Changing a nanobody against a bacterial HxlR-type protein

The target was a bacterial HTH hxlR-type domain-containing protein.

Target sequence: MKQSILCPKFEKAVSLLSQRWTALVIYQMLESPQRFGEIQAAIGISGKVLSDRLKDMEQEELIKRDVYPETPVVIEYSLTEKGRSLETVLRDIENWSQDWIEIDRQSETGS

Starting nanobody, numbered sequentially rather than by an antibody scheme: QVQLVESGGGLVQPGRSLRLSCAASGYTVSDFLHAWYRQAPGKQRELVASIDDNGGTDYADSVKGRFTISRDNGKNTVYLQMNSLKPEDTAVYYCNVVEYDYWGQGTQVTVSS

Computed backbone of the complex, before any changes:
């Protein structure tokens, strides 16, 4: 039986990281737990897309969601051990991008 | 755009019932945690009931056994059934979707003879 040139685990990992926003959401959480609105404001993601992404990431056990029954109720998202272990991967992507990616000035000014 | 519209408040006599509705638009209610709060004149806002995305519920001690929070995903609406109403339940009731930190405008409930 022929297999692809990539192992299934590596293919799954690339698939997870290729989903738009996933790496940026993890990056936003590296320093501290975050609330939904903080993530949304930091990366400029729509609320619907962020909700779907956070649910997928929680299902993959990359993040955890904590509910604090206060007044008002507070929900925080934080990295699991699995999610935090991606820090070195993201740092390597960031370092590589600084050496090899060029950004158009028009792209830097935003919309 | 996220919006919440409360309805169902009114003036009722003690011992009667009301059902509050919180109609949501711009998102799916089953994806997020919702809570009902109330605020009486001159008082701080207090949590009344909550329902999480798995359907788990929680209640303030003052309303346990009398109030029930629920949702209807087909109508994208969260409810608060308030039975055996007492004068101390008089307040403006607010619906909140926690993750968006968005609040409805509130609906007045007055329990008086």
């Amino acid at each position: 039986m022929k297999q692809s040139i990539l192992c299934p685990k590596f293919e799954k990992a690339v698939s997870l990281l290729s989903q738009r926003w996933t790496a940026l959401v993890i990056y936003q959480m590296l320093e501290s737990p975050q609330r939904f609105g903080e993530i949304q404001a930091a990366i400029g993601i729509s609320g619907k897309v962020l909700s779907d992404r956070l649910k997928d990431m929680e299902q993959e056990e990359l993040i955890k969601r904590d509910v604090y029954p206060e007044t008002p109720v507070v929900i925080e998202y934080s990295l699991t051990e699995k999610g935090r272990s991606l820090e070195t991967v993201l740092r390597d992507i960031e370092n590589w991008s600084q050496d090899w990616i060029e950004i158009d000035r028009q792209s830097e000014t935003g919309s | 755009q996220v919006q919440l519209v409360e309805s169902g408040g009114g003036l009722v006599q003690p011992g009667r019932s009301l059902r509050l509705s919180c109609a949501a638009s711009g998102y799916t209610v089953s994806d997020f945690l919702h809570a009902w709060y109330r605020q009486a004149p001159g008082k701080q806002r207090e949590l009344v009931a909550s329902i999480d995305d798995n359907g788990g519920t929680d209640y303030a001690d003052s309303v346990k056994g009398r109030f029930t929070i629920s949702r209807d995903n087909g109508k994208n609406t969260v409810y608060l059934q308030m039975n055996s109403l007492k004068p101390e339940d008089t307040a403006v009731y607010y619906c909140n979707v926690v993750e968006y930190d968005y609040w409805g405008q509130g609906t007045q409930v007055t329990v008086s003879s």

All structures and outcomes here were predicted by computer, and none has been tested in the lab.

Making L33->D in the binder's CDR1 sent predicted binding down. The leucine had rested against I75, on a strand of the target, and with aspartate there the binder could not be placed reliably. Burying a charge against a hydrocarbon side chain means giving up water for little in return, which may have been the problem. The starting design remained the running best.

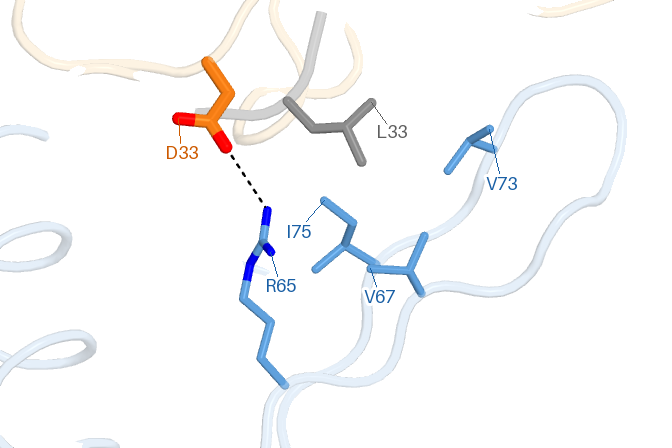
L33->D near target R65, V67, V73 and I75, with the old side chain in gray, the new one in orange and target residues in blue. These views use one predicted model apiece and draw its polar contacts as dashes; some don't hold up in repeat predictions, and the text doesn't count them.

With F32->N and L33->I together, both in CDR1, the modelled affinity appeared lower than that of the running best. F32 had lain against target F36 and S51, and L33 against I75, but the new complex was too uncertain to read. Asparagine replaces a broad ring with a small polar group, while isoleucine stays greasy but branches closer to the backbone. Either could have spoiled the fit, and neither was kept.

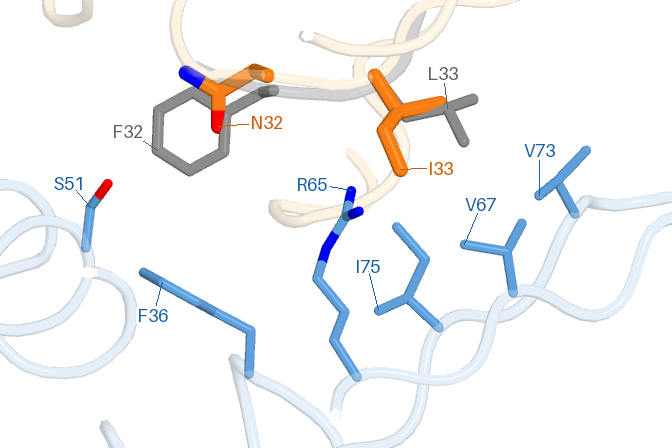
F32->N and L33->I, overlaid on the earlier design's pose, with target F36, S51, V73 and I75.

When D53->S in CDR2 and E99->M in CDR3 were present, the binder's predicted hold loosened. D53 had only grazed target R65, whereas E99 had formed a salt bridge with it while leaning on F36 and I75. Methionine can offer similar packing but no charge, so the missing bridge is a plausible cause. With two changes and no dependable structure, that remained a guess, and the pair was dropped.

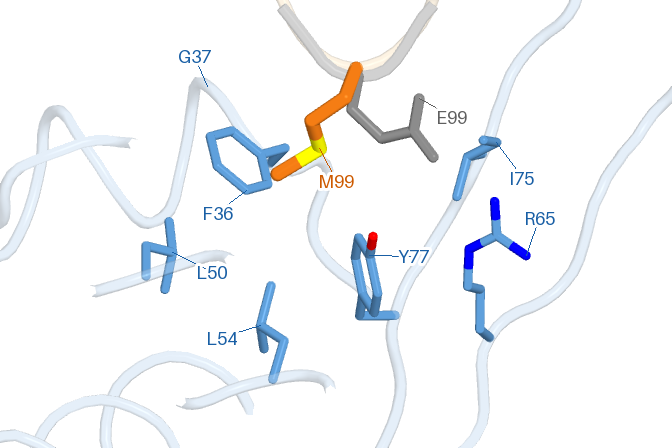
E99->M, overlaid on the earlier design's pose, with target F36, R65, I75 and Y77.

The computed outcome for V98->F with E99->L, set against the running best, was a loss. These CDR3 neighbors had covered target V73, I75 and F36, and their replacements gave no clear binding arrangement. Phenylalanine may have been too bulky for the valine's place, and leucine could not pair with target R65. This design did not separate the two possibilities, and it was set aside.

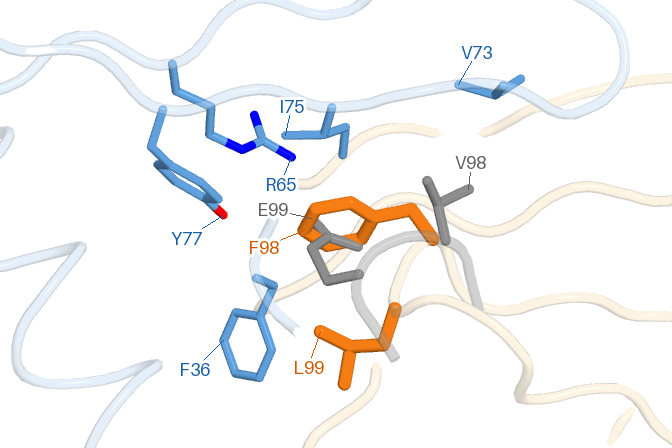
V98->F and E99->L, overlaid on the earlier design's pose, with target F36, R65, V73 and I75.

The binder bearing L33->M was predicted to stick better than the running best. Where leucine had touched only target I75, methionine reached V67 and V73 as well. Its longer, unbranched chain seems well suited to spreading over this nonpolar patch. Elsewhere, binder D52 gained a salt bridge to target R65, and framework residue L47 gained packing on target P69 and a backbone hydrogen bond with T71. This design became the running best.

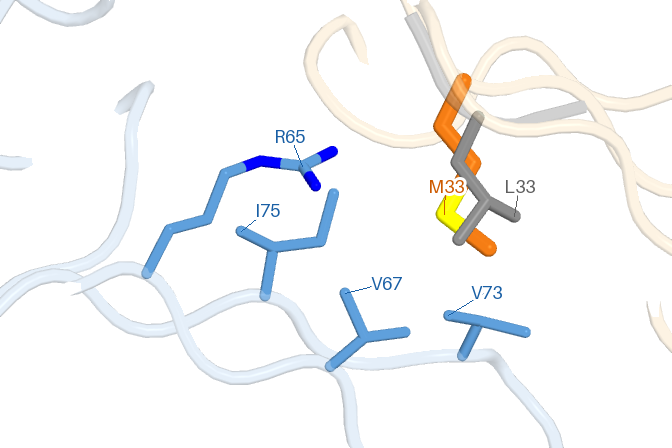
L33->M with target R65, V67, V73 and I75.

Making D53->R in CDR2 sent predicted binding sharply up. In the running best, the aspartate had been touching target K55 and forming a salt bridge with it. Arginine lay along both K55 and R65 and bridged instead to E58, on a target helix. Its reach probably let it find that acid while packing along the way, enough to outweigh sitting near the positive charge of R65. Binder L47 lost its new contacts with P69 and T71, but R53 was carried forward alongside M33.

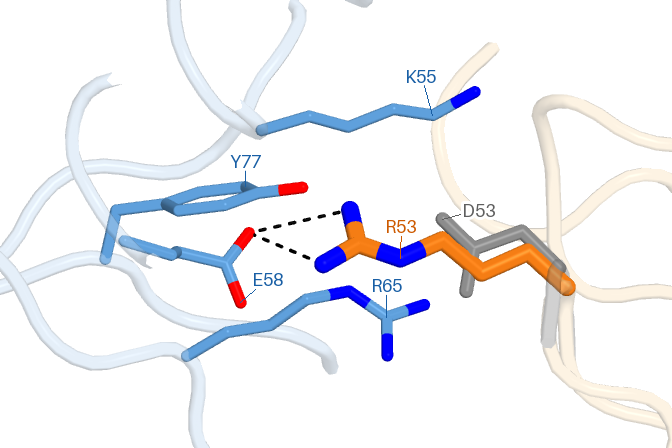
D53->R with target K55, E58, R65 and Y77.

The variant with D31->Y in CDR1 and Y100->D in CDR3 seemed, by prediction, to have far lower affinity than the running best. D31 had been bridging two target lysines, K48 and K55, despite lying near the target's own D52. Y100 had covered target F36 and G47. The changes took an acid away from the lysines and put one where a ring had packed, so both were plausible culprits. No trustworthy complex emerged, and neither was retained.

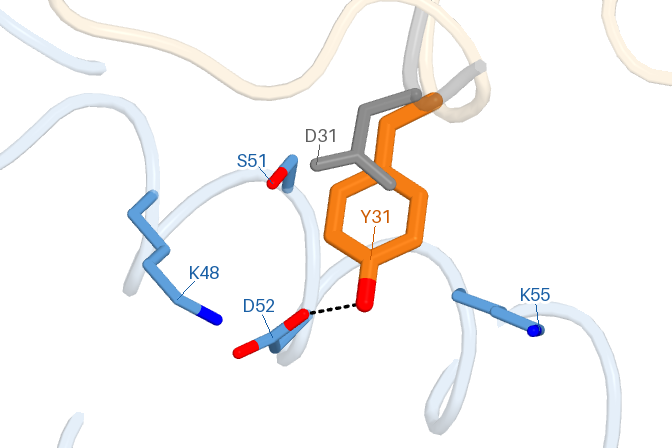
D31->Y with target K48, S51, D52 and K55.

With T28->D in place in CDR1, the predicted hold stayed about the same. Threonine had made no lasting contact, and aspartate added a salt bridge to target K48, while binder Y100 lost touch with G47. The lysine already had a partner in binder D31, so a second may have been worth little, or the gain and loss may have cancelled. The running best kept its threonine.

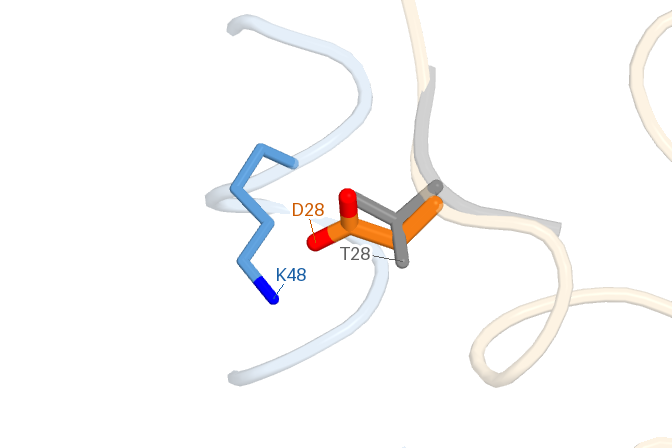
T28->D with target K48.

For D31->L with R53->K, the modelled outcome against the running best was a heavy loss, and the binder's position became uncertain. Leucine could not replace the bridges from D31 to target K48 and K55. Lysine preserved the charge at 53, but it is shorter than arginine and lacks the flat, hydrogen-bonding tip, so it may have served target E58 less well. The blame could not be divided, and both changes were discarded.

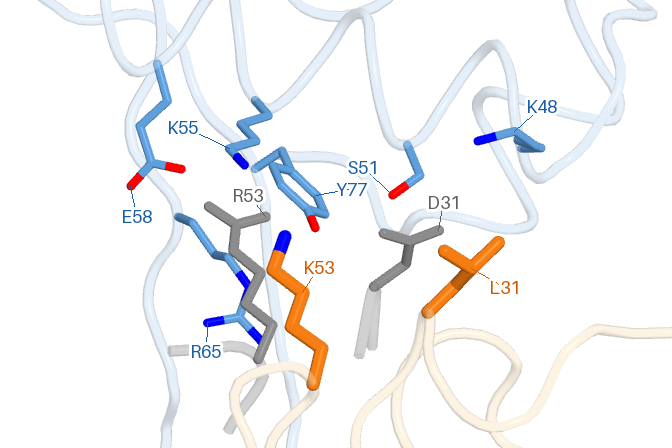
D31->L and R53->K with target K48, K55, E58 and R65.

The binder bearing R53->S alone was expected to stick worse than the running best. Serine only brushed target K55, giving up the bridge to E58 and the packing on R65, and binder Y100 again left G47. This suggested that arginine contributed something of its own, beyond removing the original aspartate. R53 stayed.

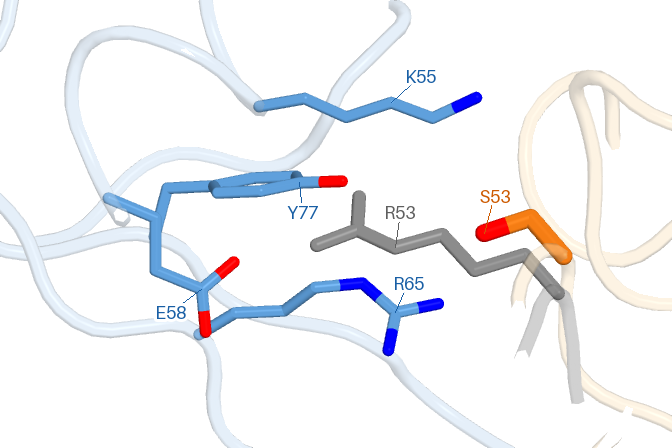
R53->S with target K55, E58, R65 and Y77.

Making Y100->H in CDR3 brought predicted binding down. Histidine touched the same target residues as tyrosine, F36 and G47, so the local contacts did not explain the drop. Farther away, binder D31 lost its bridge to K48 and R53 stopped packing on K55. The smaller, more polar ring may have seated the binder a little differently, and the tyrosine was kept.

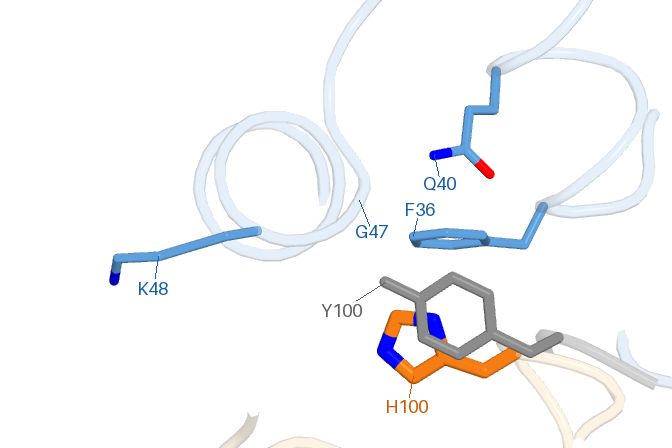
Y100->H with target F36, Q40, G47 and K48.

The D31->E and E99->D variant appeared to have much lower computed affinity than the running best. Both changes preserved charge and altered length by one carbon. E31 kept the bridge to target K48 and gained a hydrogen bond to S51, but lost K55 and still sat near the target's D52. D99 kept R65 and I75 and gained a hydrogen bond to Y77, but no longer reached F36.

Packing also disappeared between binder F32 and target S51, binder Y37 and target T71, and binder R53 and target K55. The right charges were apparently not enough without the right reach, though which length mattered more was unclear. The running best was unchanged.

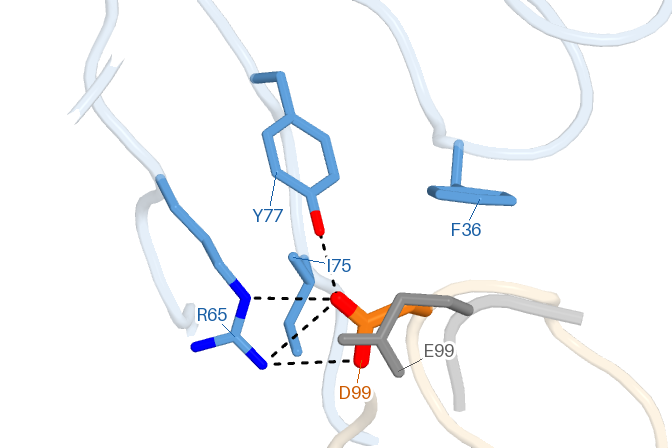
E99->D with target F36, R65, I75 and Y77.

Once D31->Q and F32->Y were both present in CDR1, the predicted hold slackened. Glutamine turned the close approach to target D52 into a hydrogen bond, but gave up the bridges to K48 and K55. Tyrosine preserved the packing on F36 and S51 and added a hydrogen bond to the backbone of G47. The lost bridges looked the likelier cause, although tyrosine was never tried alone. Neither change went forward.

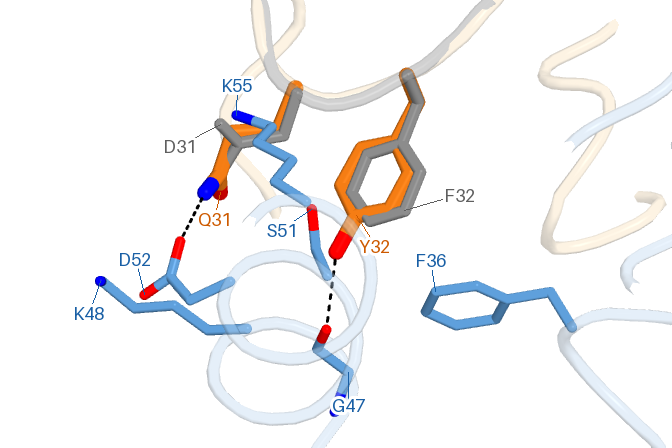
D31->Q and F32->Y with target F36, G47, K48, S51, D52 and K55.

The predicted outcome for D52->L in CDR2 with Y100->F in CDR3 was a large loss relative to the running best. Binder D52 had paired with target R65, which leucine cannot do. Phenylalanine retained the ring that had rested on F36 and G47 and shed only a hydroxyl, making it chemically the milder change. The modelled complex was too doubtful to confirm that reading, and both were rejected.

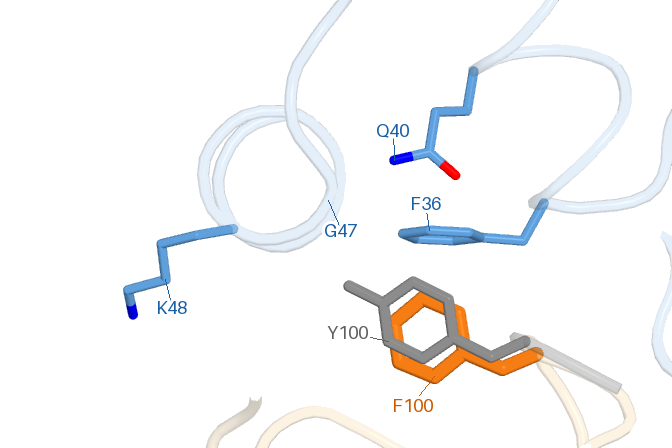
Y100->F with target F36, Q40, G47 and K48.

The binder bearing only D52->S was predicted to stick far worse than the running best. Serine made no consistent contact in place of the salt bridge to target R65, and neighboring binder R53 came away from K55. This single change marked the aspartate as important. Besides holding R65, it may have eased the repulsion between that arginine and the binder's R53. It stayed in place.

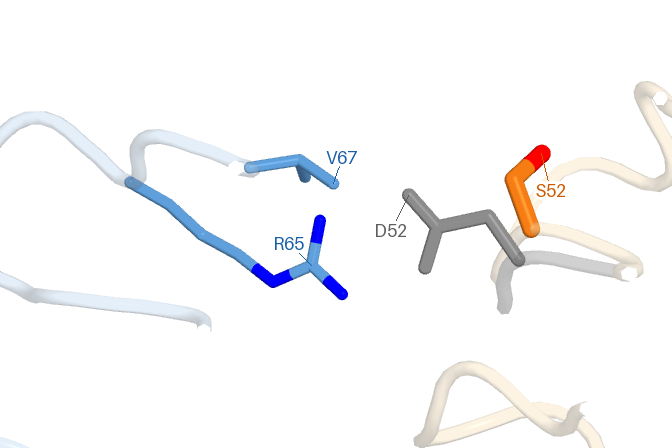
D52->S with target R65 and V67.

Making D31->H together with Y100->D sent predicted binding a long way down. Histidine formed a backbone hydrogen bond with target S51 but neither of the bridges to K48 and K55. Aspartate at 100 still touched F36 but no longer G47. A mostly neutral side chain beside two lysines and a charged one beside an aromatic ring both looked like poor matches, and the pair was not kept.

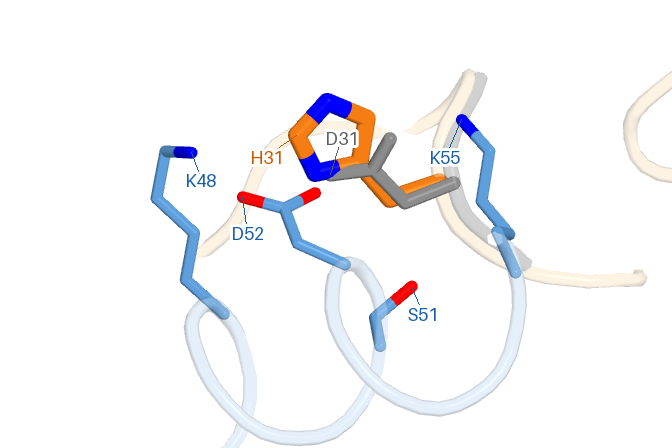
D31->H with target K48, S51, D52 and K55.

The F32->I variant seemed to have far lower modelled affinity than the running best. Phenylalanine had packed against F36 and S51 on the target's helices, and with isoleucine no convincing arrangement was found. Since both are hydrophobic, the flat shape and reach of the ring were probably what this spot needed. F32 was retained.

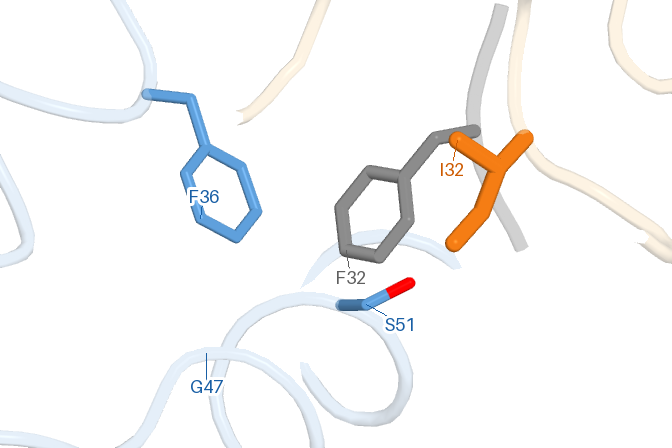
F32->I with target F36, G47 and S51.

With T28->D and A35->V together in CDR1, the predicted hold tightened. Neither original residue had made steady contact. D28 again bridged to target K48, and V35 now packed against V73 in a target loop, while binder L47 lost V73 and Y100 lost G47. Because T28->D alone had made little difference to the same running best, the gain probably came from valine's extra bulk against V73, with or without help from D28. Both changes entered the new running best.

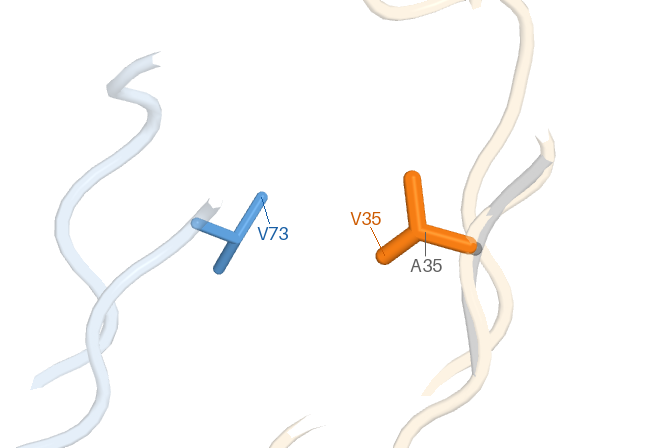
A35->V with target V73.

For D28->F with D52->L, the computed result against the running best was a steep loss. Phenylalanine only skimmed target K48, where aspartate had formed a salt bridge. Leucine at 52 lost the bridge to R65 and found nothing in its place, and binder V35 slipped off V73. Given the earlier result with serine, losing D52 could have accounted for much of this, though F28 may have contributed. Both were dropped.

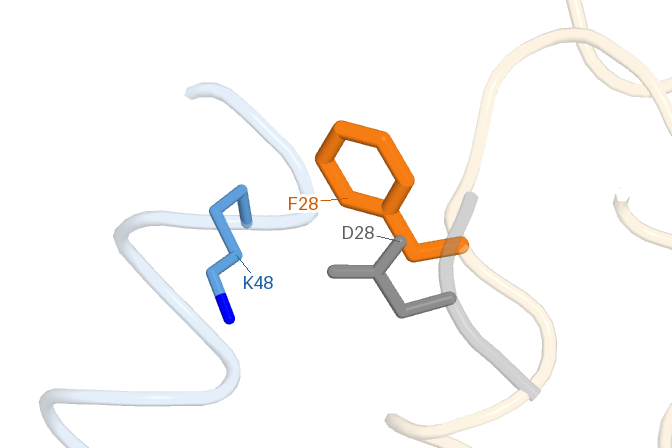
D28->F with target K48.

The best design overall carried T28->D, L33->M, A35->V and D53->R. It was predicted to bind far better than the starting nanobody, with a confidently modelled interface.

Its sequence: QVQLVESGGGLVQPGRSLRLSCAASGYDVSDFMHVWYRQAPGKQRELVASIDRNGGTDYADSVKGRFTISRDNGKNTVYLQMNSLKPEDTAVYYCNVVEYDYWGQGTQVTVSS

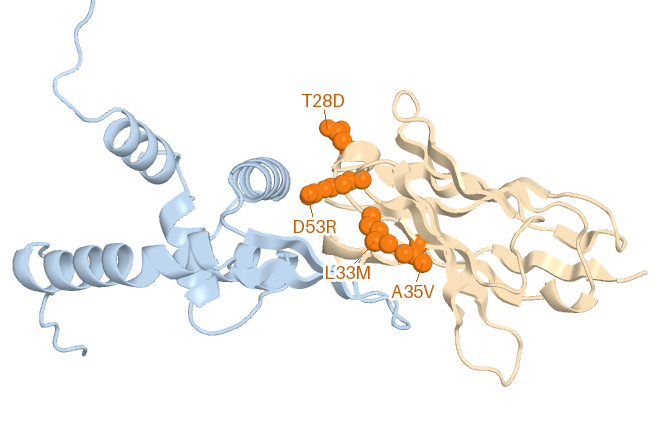
The whole final complex, with the target in pale blue, the binder in pale orange and side chains that differ from the start as orange spheres.

The predictions favor a binder that covers two nonpolar areas of this target. The first, V67, V73 and I75, suited a flexible methionine at binder position 33 and valines at 35 and 98, with framework Y37 and W103 resting on the adjoining loop around P72 and Y37 hydrogen bonding to the backbone of V73. The second, around F36, suited aromatic rings at 32 and 100. Isoleucine at 32, histidine at 100 and aspartate at 33 each lowered predicted binding alone.

Around that packing, the predictions favor charges with the right reach. Arginine at binder position 53, which met target E58, gave the one large gain, and aspartate at 52, facing target R65, was very costly to replace. Glutamate at 99 also met R65, and aspartate at 31 spanned K48 and K55. Every design that altered either fared worse, though always alongside another change. An extra acid at 28 was tolerated but did little alone. The main things to avoid appear to be removing the acids at 31, 52 and 99, shrinking the rings or the arginine, and assuming that a side chain of the same charge or greasiness will fit the same space.